# Mutating a nanobody against a DUF427 domain-containing protein

The site on this DUF427 domain-containing protein from Alcanivoracaceae posed a mixed chemical problem: a binder had to cover prolines and aromatic rings while accommodating nearby charges of both signs. All structures were modeled, so every effect on binding should be read as a prediction.

Target: MKAIWQGHVLAASNHVIFMGGQHFFPPESVRRNFLVPSERRTRDDWRGEICYFHLQSEDRQITDAAWYYPAPVDDVAAISGYIAFGEGVVIGH

Starting nanobody: DVQLQASGGGSVQAGGSLRLSCVASQNTDSFFLLGWYRQVPGSQRERVALIVFDNPNYAGSVEGRFTISRDNAKNSIYLQMNNLKPEDSAVYYCRAMNSSNYWGQGTQVTVSS

Predicted starting complex, target first:
């Protein structure tokens, strides 16, 4: 499974977790050069605190378009540190 | 397999300082997430300070008071904790993550007024 943005493969793995309509990629599968730290923090009532990254290429940035749960609740502990992608990112094979 | 050994906890008065250390059994260069969490009894473990993709981030409650750092030559991660408050009292756990997830055994920090 791949996450694709502007023709770039942001992440590719056979160990993706599908949860709550989202694809969570193992962080070692993510190409970090596209990720810029965001200071945005939110909280999901179902899973816990969310930390964000911007997606950045040479000519484009999408604000807060990648995120992870640093300390999800026990019921979903498996996604801890895994990366999800949002608007503008296509998930496919 | 990676082992993490946390140390440096103890008892201090409010306003005091402590430095936590976490020593890994091998090089930490390949870990995308390194840092410190804390837990009080009856609560879930919470983020304190992490280095994620080589960028530090902090919980709002500790920003400006705590500093995370790393010494690759010593396979070590540190948490300098200044201006400690009673609400900082917890067991502090270090974490390292690559394809696998590793936790230290924890070190107790107790801050009294």
């Amino acid at each position: 499974m791949k996450a694709i943005w502007q023709g770039h493969v942001l992440a590719a793995s056979n160990h993706v977790i599908f949860m709550g309509g989202q694809h969570f990629f193992p962080p070692e599968s993510v190409r970090r050069n596209f990720l810029v730290p965001s200071e945005r923090r939110t909280r999901d009532d179902w899973r816990g605190e969310i930390c964000y990254f911007h997606l950045q290429s040479e000519d484009r940035q999408i604000t807060d378009a990648a995120w992870y749960y640093p300390a999800p609740v026990d019921d979903v502990a498996a996604i801890s540190g895994y990366i999800a992608f949002g608007e503008g990112v296509v998930i496919g094979h | 397999d990676v082992q993490l050994q946390a140390s440096g906890g103890g008892s201090v008065q409010a306003g005091g300082s402590l430095r936590l250390s976490c020593v890994a059994s091998q090089n930490t260069d390949s870990f995308f997430l390194l840092g410190w969490y804390r837990q009080v009894p009856g609560s879930q473990r919470e983020r304190v300070a992490l280095i994620v993709f080589d960028n530090p981030n902090y919980a709002g409650s500790v920003e400006g008071r705590f500093t995370i750092s790393r010494d690759n030559a010593k396979n070590s991660i540190y948490l300098q904790m200044n201006n400690l408050k009673p609400e900082d009292s917890a067991v502090y756990y270090c974490r390292a993550m690559n394809s696998s997830n590793y936790w230290g055994q924890g070190t107790q920090v107790t801050v009294s007024s």

Numbering ran sequentially along each chain, without an antibody scheme. All mutations were in the binder, and each variant was built from and compared with the incumbent, the best design so far.

Trial 1. Leu50Asn, Asp54Glu and Arg95Tyr were combined. In CDR2, Leu50 had grazed target Pro70 and Asp54 had formed a salt bridge with target Arg32; in CDR3, Arg95 had hydrogen-bonded to target Ser80 and the Pro70 backbone. The variant was predicted to bind far less strongly. No reliable pose emerged, leaving the cause unresolved.

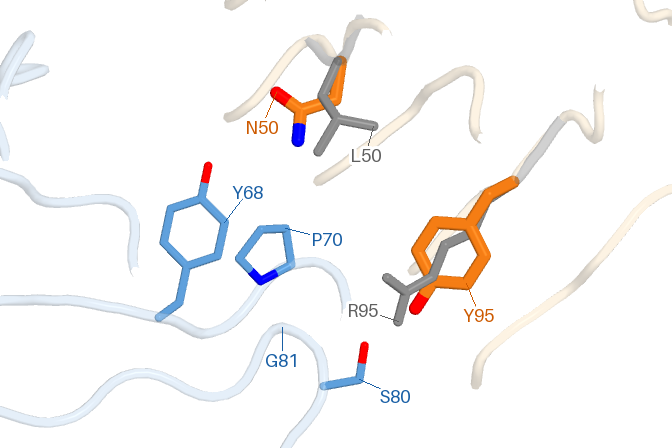
Arg95Tyr and Leu50Asn overlaid on the earlier pose near target Pro70 and Ser80, with old side chains gray, new ones orange and target residues blue. Throughout, dashed lines are the polar contacts of just the one model drawn; only those that persist from model to model count as bonds in the text.

Trial 2. Met97Leu and Ser99Arg altered CDR3, where Met97 had rested on target Pro27, Gly81 and Tyr82, and Ser99 on target Glu28. When modeled, the complex was stabilized, and both mutations were kept. Leu97 only skimmed the surface, but Arg99 formed a salt bridge with target Glu28 and a hydrogen bond to His15. Binder Phe32 also reached target Tyr68 and Ile83, added nonpolar packing that may have helped.

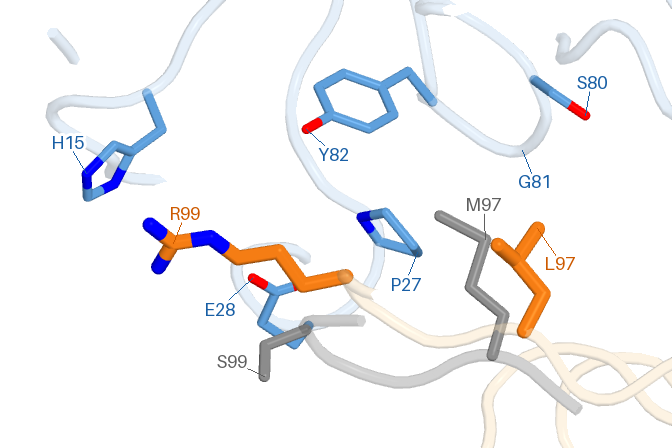
Met97Leu and Ser99Arg with target His15, Pro27 and Glu28.

Trial 3. Tyr58Glu replaced a CDR2 residue without steady target contact, and Arg99His replaced the partner of target His15 and Glu28. With these in place, predicted binding fell sharply. His99 merely lay against target Glu28, and Glu58 found no partner. The contacts did not establish which mutation was responsible.

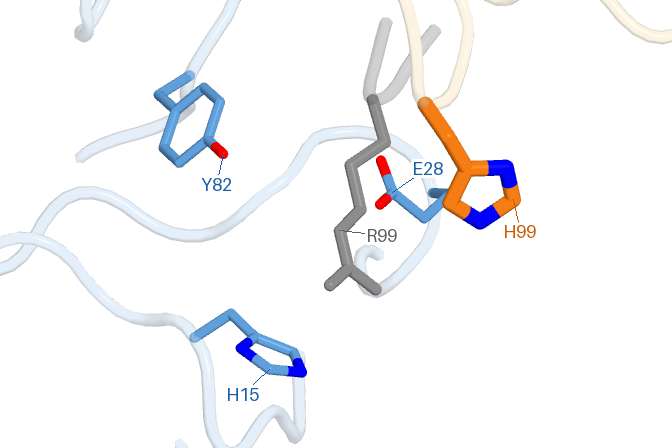
Arg99His with target His15, Glu28 and Tyr82.

Trial 4. Asn55Thr, Asn98Gly and Arg99Thr came together. Asn55 had rested on target Pro37, Asn98 had brushed target Pro27 and Glu28, and Arg99 had paired with Glu28. The variant was predicted to bind more strongly and became the incumbent. Thr55 and Gly98 kept their predecessors' contacts, while Thr99 only grazed target Glu28. The gain was unexplained, but that salt bridge appeared dispensable.

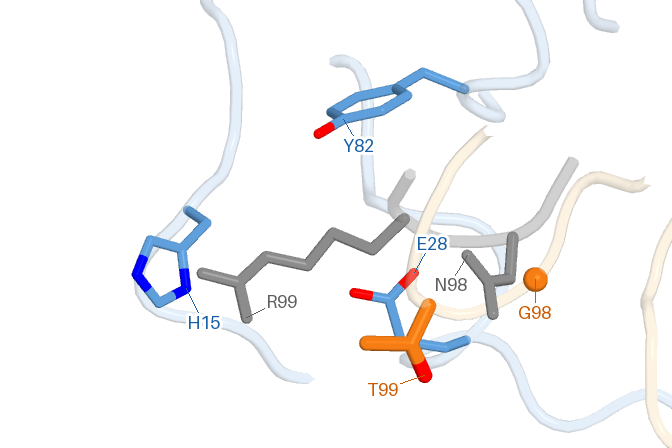
Arg99Thr and Asn98Gly with target His15, Glu28 and Tyr82.

Trial 5. Thr55Asn and Leu97Met restored starting residues where Thr55 had touched target Pro37 and Leu97 target Gly81. The modeled complex was essentially unaffected, and the incumbent stayed. Met97 spread over target Pro27, Ser80, Gly81 and Tyr82, while binder Phe32 left target Tyr68, changes that possibly offset each other.

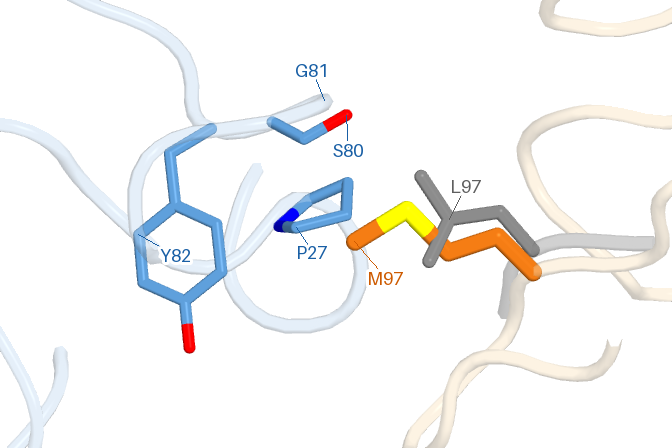
Leu97Met with target Pro27, Ser80, Gly81 and Tyr82.

Trial 6. Phe32Tyr joined Leu97Met and Thr99Ser. In CDR1, Phe32 had contacted target Pro27, Tyr68, Gly81 and Ile83; Leu97 had touched Gly81, and Thr99 had brushed Glu28. Predicted binding dropped steeply. Met97 spread out again, and Tyr32 hydrogen-bonded to the target's Gly81 backbone but lost Tyr68 and Ile83. The hydroxyl may have shifted the ring within its largely nonpolar seat.

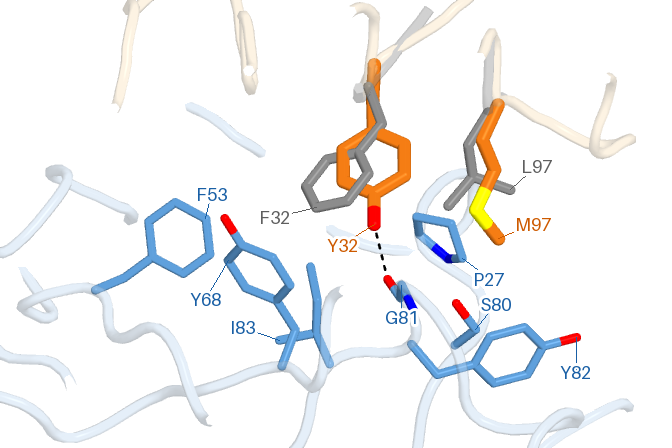
Phe32Tyr and Leu97Met with target Pro27, Tyr68, Gly81 and Ile83.

Trial 7. Phe53Ile, Asp54Gln and Thr99Ala were introduced. Binder Phe53 had lain against target Arg32, Leu35 and Phe53, with a backbone hydrogen bond to Arg32; Asp54 had paired with Arg32, and Thr99 had grazed Glu28. The variant was expected to bind much less strongly. Ile53 kept the packing without the hydrogen bond, neutral Gln54 disengaged, and binder Phe32 lost some contacts. Losing both polar links to target Arg32 was a plausible cause.

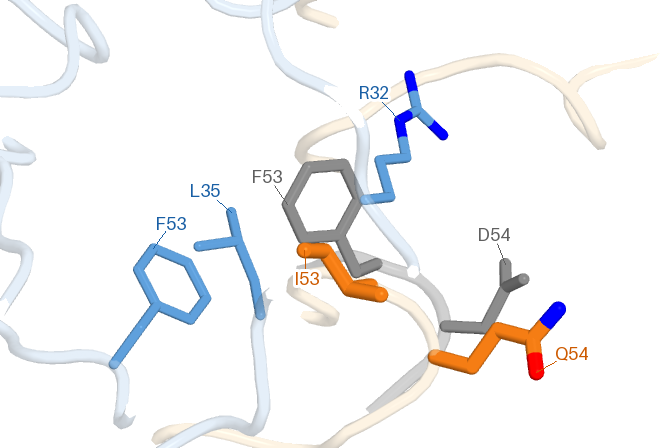
Phe53Ile and Asp54Gln with target Arg32, Leu35 and Phe53.

Trial 8. Asp54Ser removed the charge facing target Arg32, and Gly98Thr added a branched side chain beside target Pro27 and Glu28. In the model, the complex was greatly destabilized. The binder could not be placed with confidence; lost charge pairing or a constrained CDR3 might have contributed.

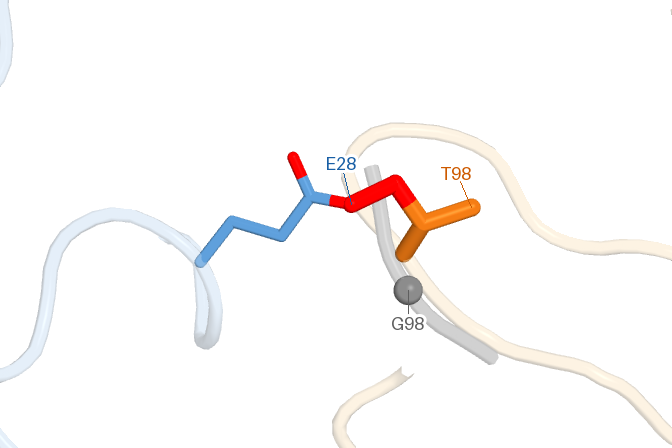
Gly98Thr with target Glu28.

Trial 9. Gly98Asn and Thr99Ser changed two residues that had lightly touched target Glu28, with Gly98 also near Pro27. With both in place, predicted binding rose, and they were carried forward. Asn98 remained peripheral, whereas Ser99 hydrogen-bonded to target Glu28 through backbone and side chain and rested on Tyr82. An unbranched hydroxyl side chain may have fitted better, although Ser99 had lacked these bonds in other backgrounds.

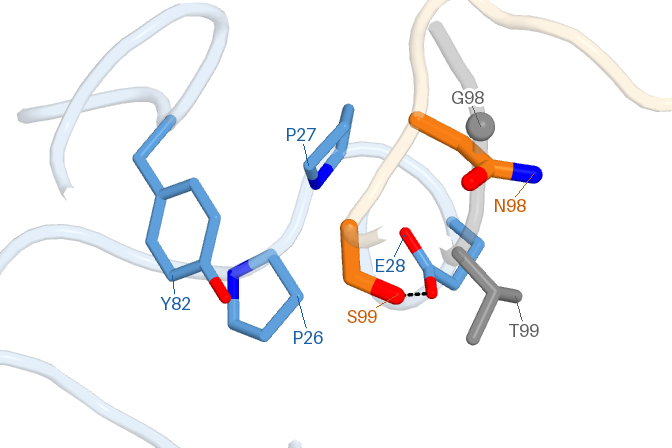
Thr99Ser and Gly98Asn near target Glu28 and Tyr82, with the old binder overlaid on the new pose.

Trial 10. Phe53Trp, Asp54Ser and Thr55Arg spanned CDR2, where binder Phe53 had contacted target Arg32, Phe53 and Ile83, Asp54 had paired with Arg32, and Thr55 had touched Pro37. The variant was predicted to bind less strongly. Trp53 kept the backbone hydrogen bond and added target Val30 and Leu35, Arg55 stayed on Pro37, and Ser54 only grazed Arg32. Broader packing apparently did not repay the missing salt bridge.

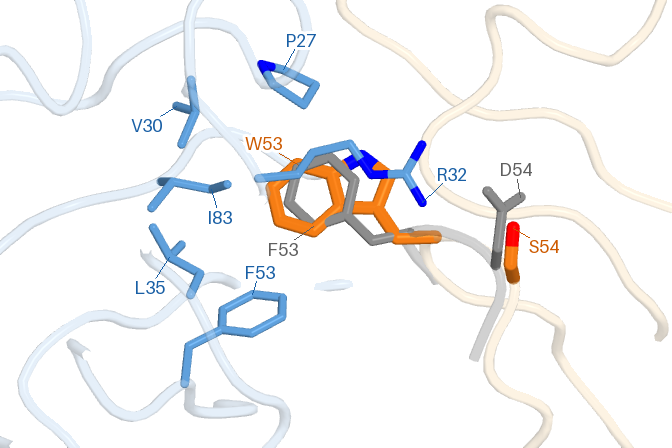
Phe53Trp and Asp54Ser with target Val30, Arg32, Leu35 and Phe53.

Trial 11. Leu50Ser, Phe53Leu and Leu97His replaced the ring against target Arg32 and two leucines, which had skimmed target Pro70 and target Ser80 and Gly81, respectively. The modeled complex was severely destabilized. Without a dependable pose, the loss of nonpolar bulk was only a possible explanation.

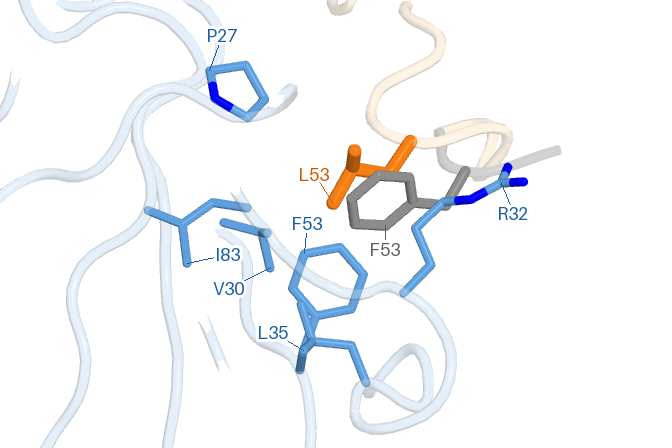
Phe53Leu with target Arg32, Phe53 and Ile83.

Trial 12. Leu33Phe and Leu97Phe enlarged residues that had grazed the target, the first at Tyr68 and Pro70 and the second at Ser80 and Gly81. Arg95Asn shortened the hydrogen-bond donor to target Pro70 and Ser80. Computed binding fell markedly. No pose was trustworthy, but asparagine probably lacked arginine's reach.

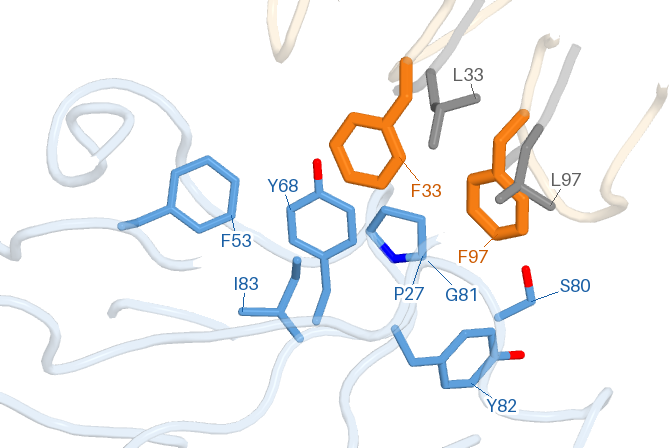
Leu97Phe and Leu33Phe with target Tyr68, Ser80 and Gly81.

Trial 13. Phe53Leu and Asp54Gly removed the ring and the carboxylate that had flanked target Arg32. The variant was predicted to bind far less strongly. Its placement was uncertain, consistent with this pair having anchored CDR2.

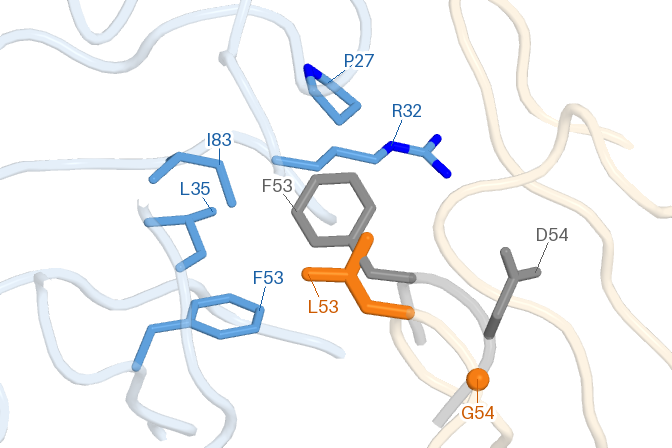
Phe53Leu and Asp54Gly with target Arg32, Leu35 and Phe53.

Trial 14. Phe53Met and Asp54Asn changed the same partners of target Arg32, while Ser99Ala removed the hydroxyl bonded to target Glu28. When modeled, the complex was strongly destabilized. Met53 kept packing without the backbone hydrogen bond, Asn54 disengaged, and Ala99 merely touched target Glu28. Binder Asn57 also lost its hydrogen bond to target Tyr68. Scattered new contacts seemingly could not replace these polar links.

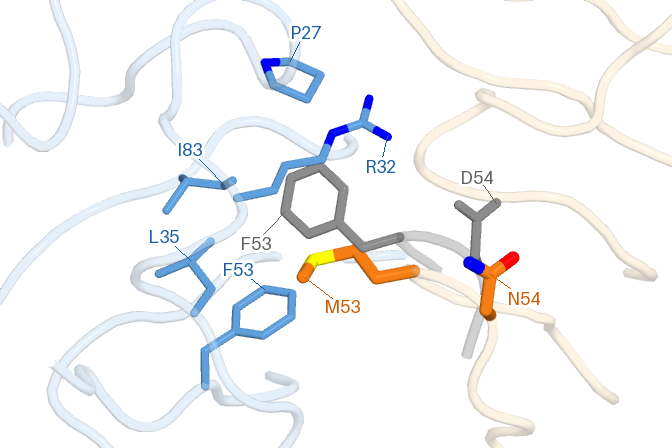
Phe53Met and Asp54Asn with target Arg32, Leu35 and Phe53.

Trial 15. Phe53Met replaced the ring against target Arg32, Phe53 and Ile83, and Leu97Met lengthened the residue skimming target Ser80 and Gly81. Predicted binding declined steeply. Met97 regained its broad footprint, but Met53 traded target Ile83 for Leu35 and lost the backbone hydrogen bond. Because Met97 had been tolerated in trial 5, the missing ring was the likelier cause.

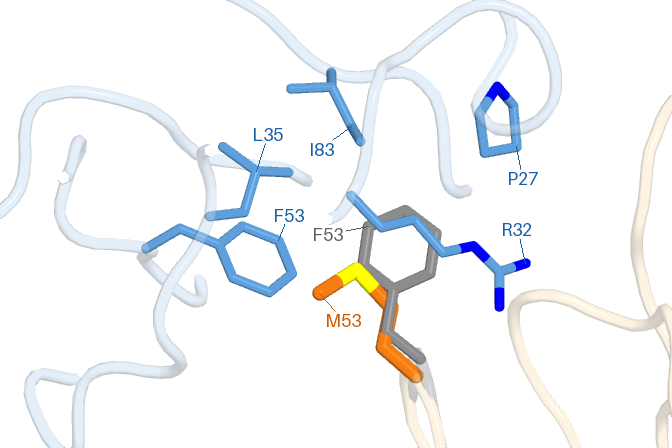
Phe53Met with target Arg32, Leu35, Phe53 and Ile83.

Trial 16. Phe32Tyr, Leu33Lys and Leu50Ile were combined. Phe32 had nestled among target Pro27, Phe53, Tyr68, Gly81 and Ile83, and both leucines had brushed target Pro70. The variant was expected to bind far less strongly. No credible pose was found; a hydroxyl and a charge may have suited this nonpolar region poorly.

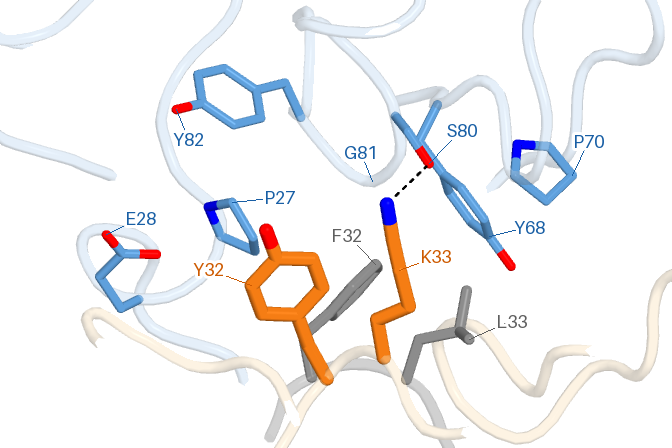
Phe32Tyr and Leu33Lys with target Pro27, Tyr68 and Pro70.

Trial 17. Phe32Tyr and Phe53Tyr added hydroxyls to two rings that had shared target Phe53 and Ile83, and Ser99Ile removed the hydroxyl facing target Glu28. The modeled complex was greatly destabilized. With no settled pose, the three effects could not be separated.

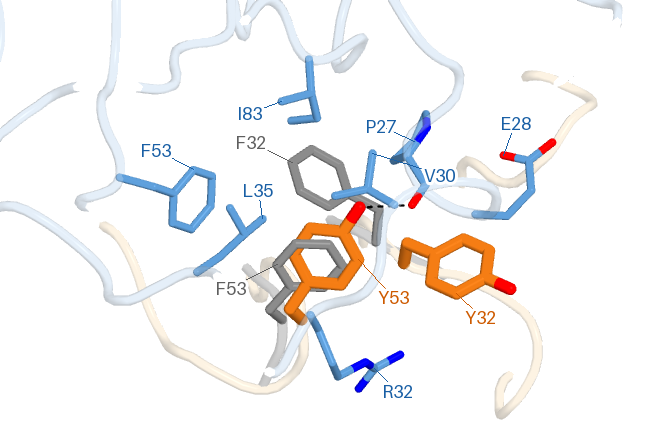
Phe53Tyr and Phe32Tyr with target Pro27, Arg32, Phe53 and Ile83.

Trial 18. Phe32Tyr altered the ring lying between target Pro27 and Tyr68, and Asn57Asp put a charge on the CDR2 residue hydrogen-bonded to Tyr68. With these in place, predicted binding fell sharply. Tyr32 again bonded to the target's Gly81 backbone, losing target Phe53 and Tyr68, while Asp57 switched to a salt bridge with target Arg41. Ser99 also lost its side-chain bond to target Glu28. The new polar links may have drawn the binder out of register.

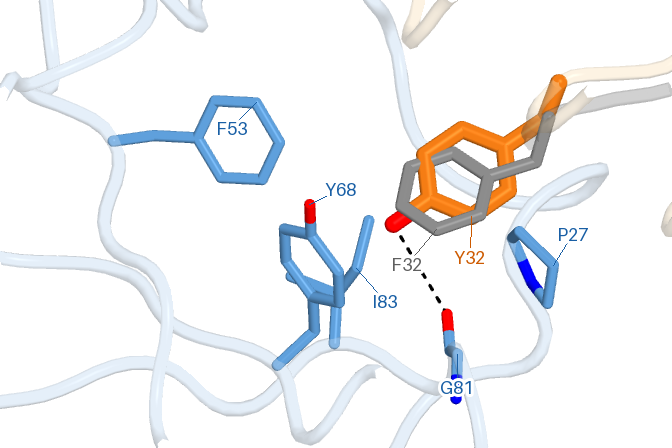
Phe32Tyr with target Pro27, Phe53, Tyr68, Gly81 and Ile83.

The trial 9 variant was the best overall, with a confidently modeled interface and predicted binding far stronger than at the start. It differed only by Asn55Thr and Met97Leu. Reversing both had changed little in trial 5, so their benefit seemingly depended on the neighboring CDR3 residues.

Final nanobody: DVQLQASGGGSVQAGGSLRLSCVASQNTDSFFLLGWYRQVPGSQRERVALIVFDTPNYAGSVEGRFTISRDNAKNSIYLQMNNLKPEDSAVYYCRALNSSNYWGQGTQVTVSS

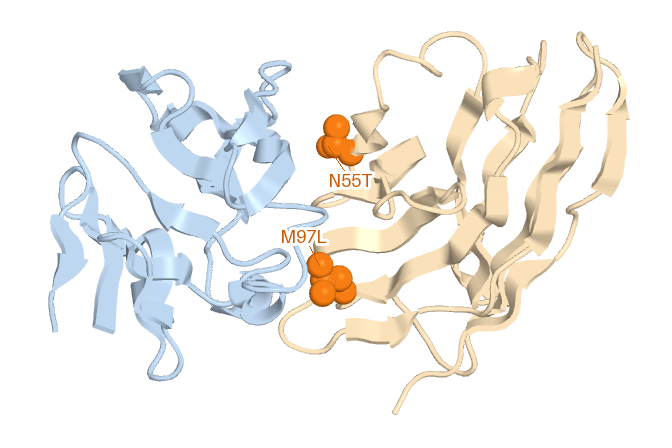
The final complex, with the target pale blue, the binder pale orange and side chains differing from the start as orange spheres.

No mutation was tested alone, so preferences at single positions remained inferences. The predictions favored phenylalanine at binder positions 32 and 53, covering the target's nonpolar patch around Phe53 and Ile83, and aspartate at 54, paired with target Arg32. They also favored keeping Arg95 for target Ser80 and the Pro70 backbone, Asn57 for target Tyr68, and the lightly contacting Leu33 and Leu50. Binder Tyr37, Arg47 and Val52, never varied, engaged target Pro70, Glu49 and Tyr68, respectively. At the edges, the best model had threonine at 55, leucine at 97 and a small hydroxyl side chain at 99 facing target Glu28. The predictions argued against tyrosine at 32, nonaromatic residues at 53, losing the charge at 54, and trading established contacts for new ones.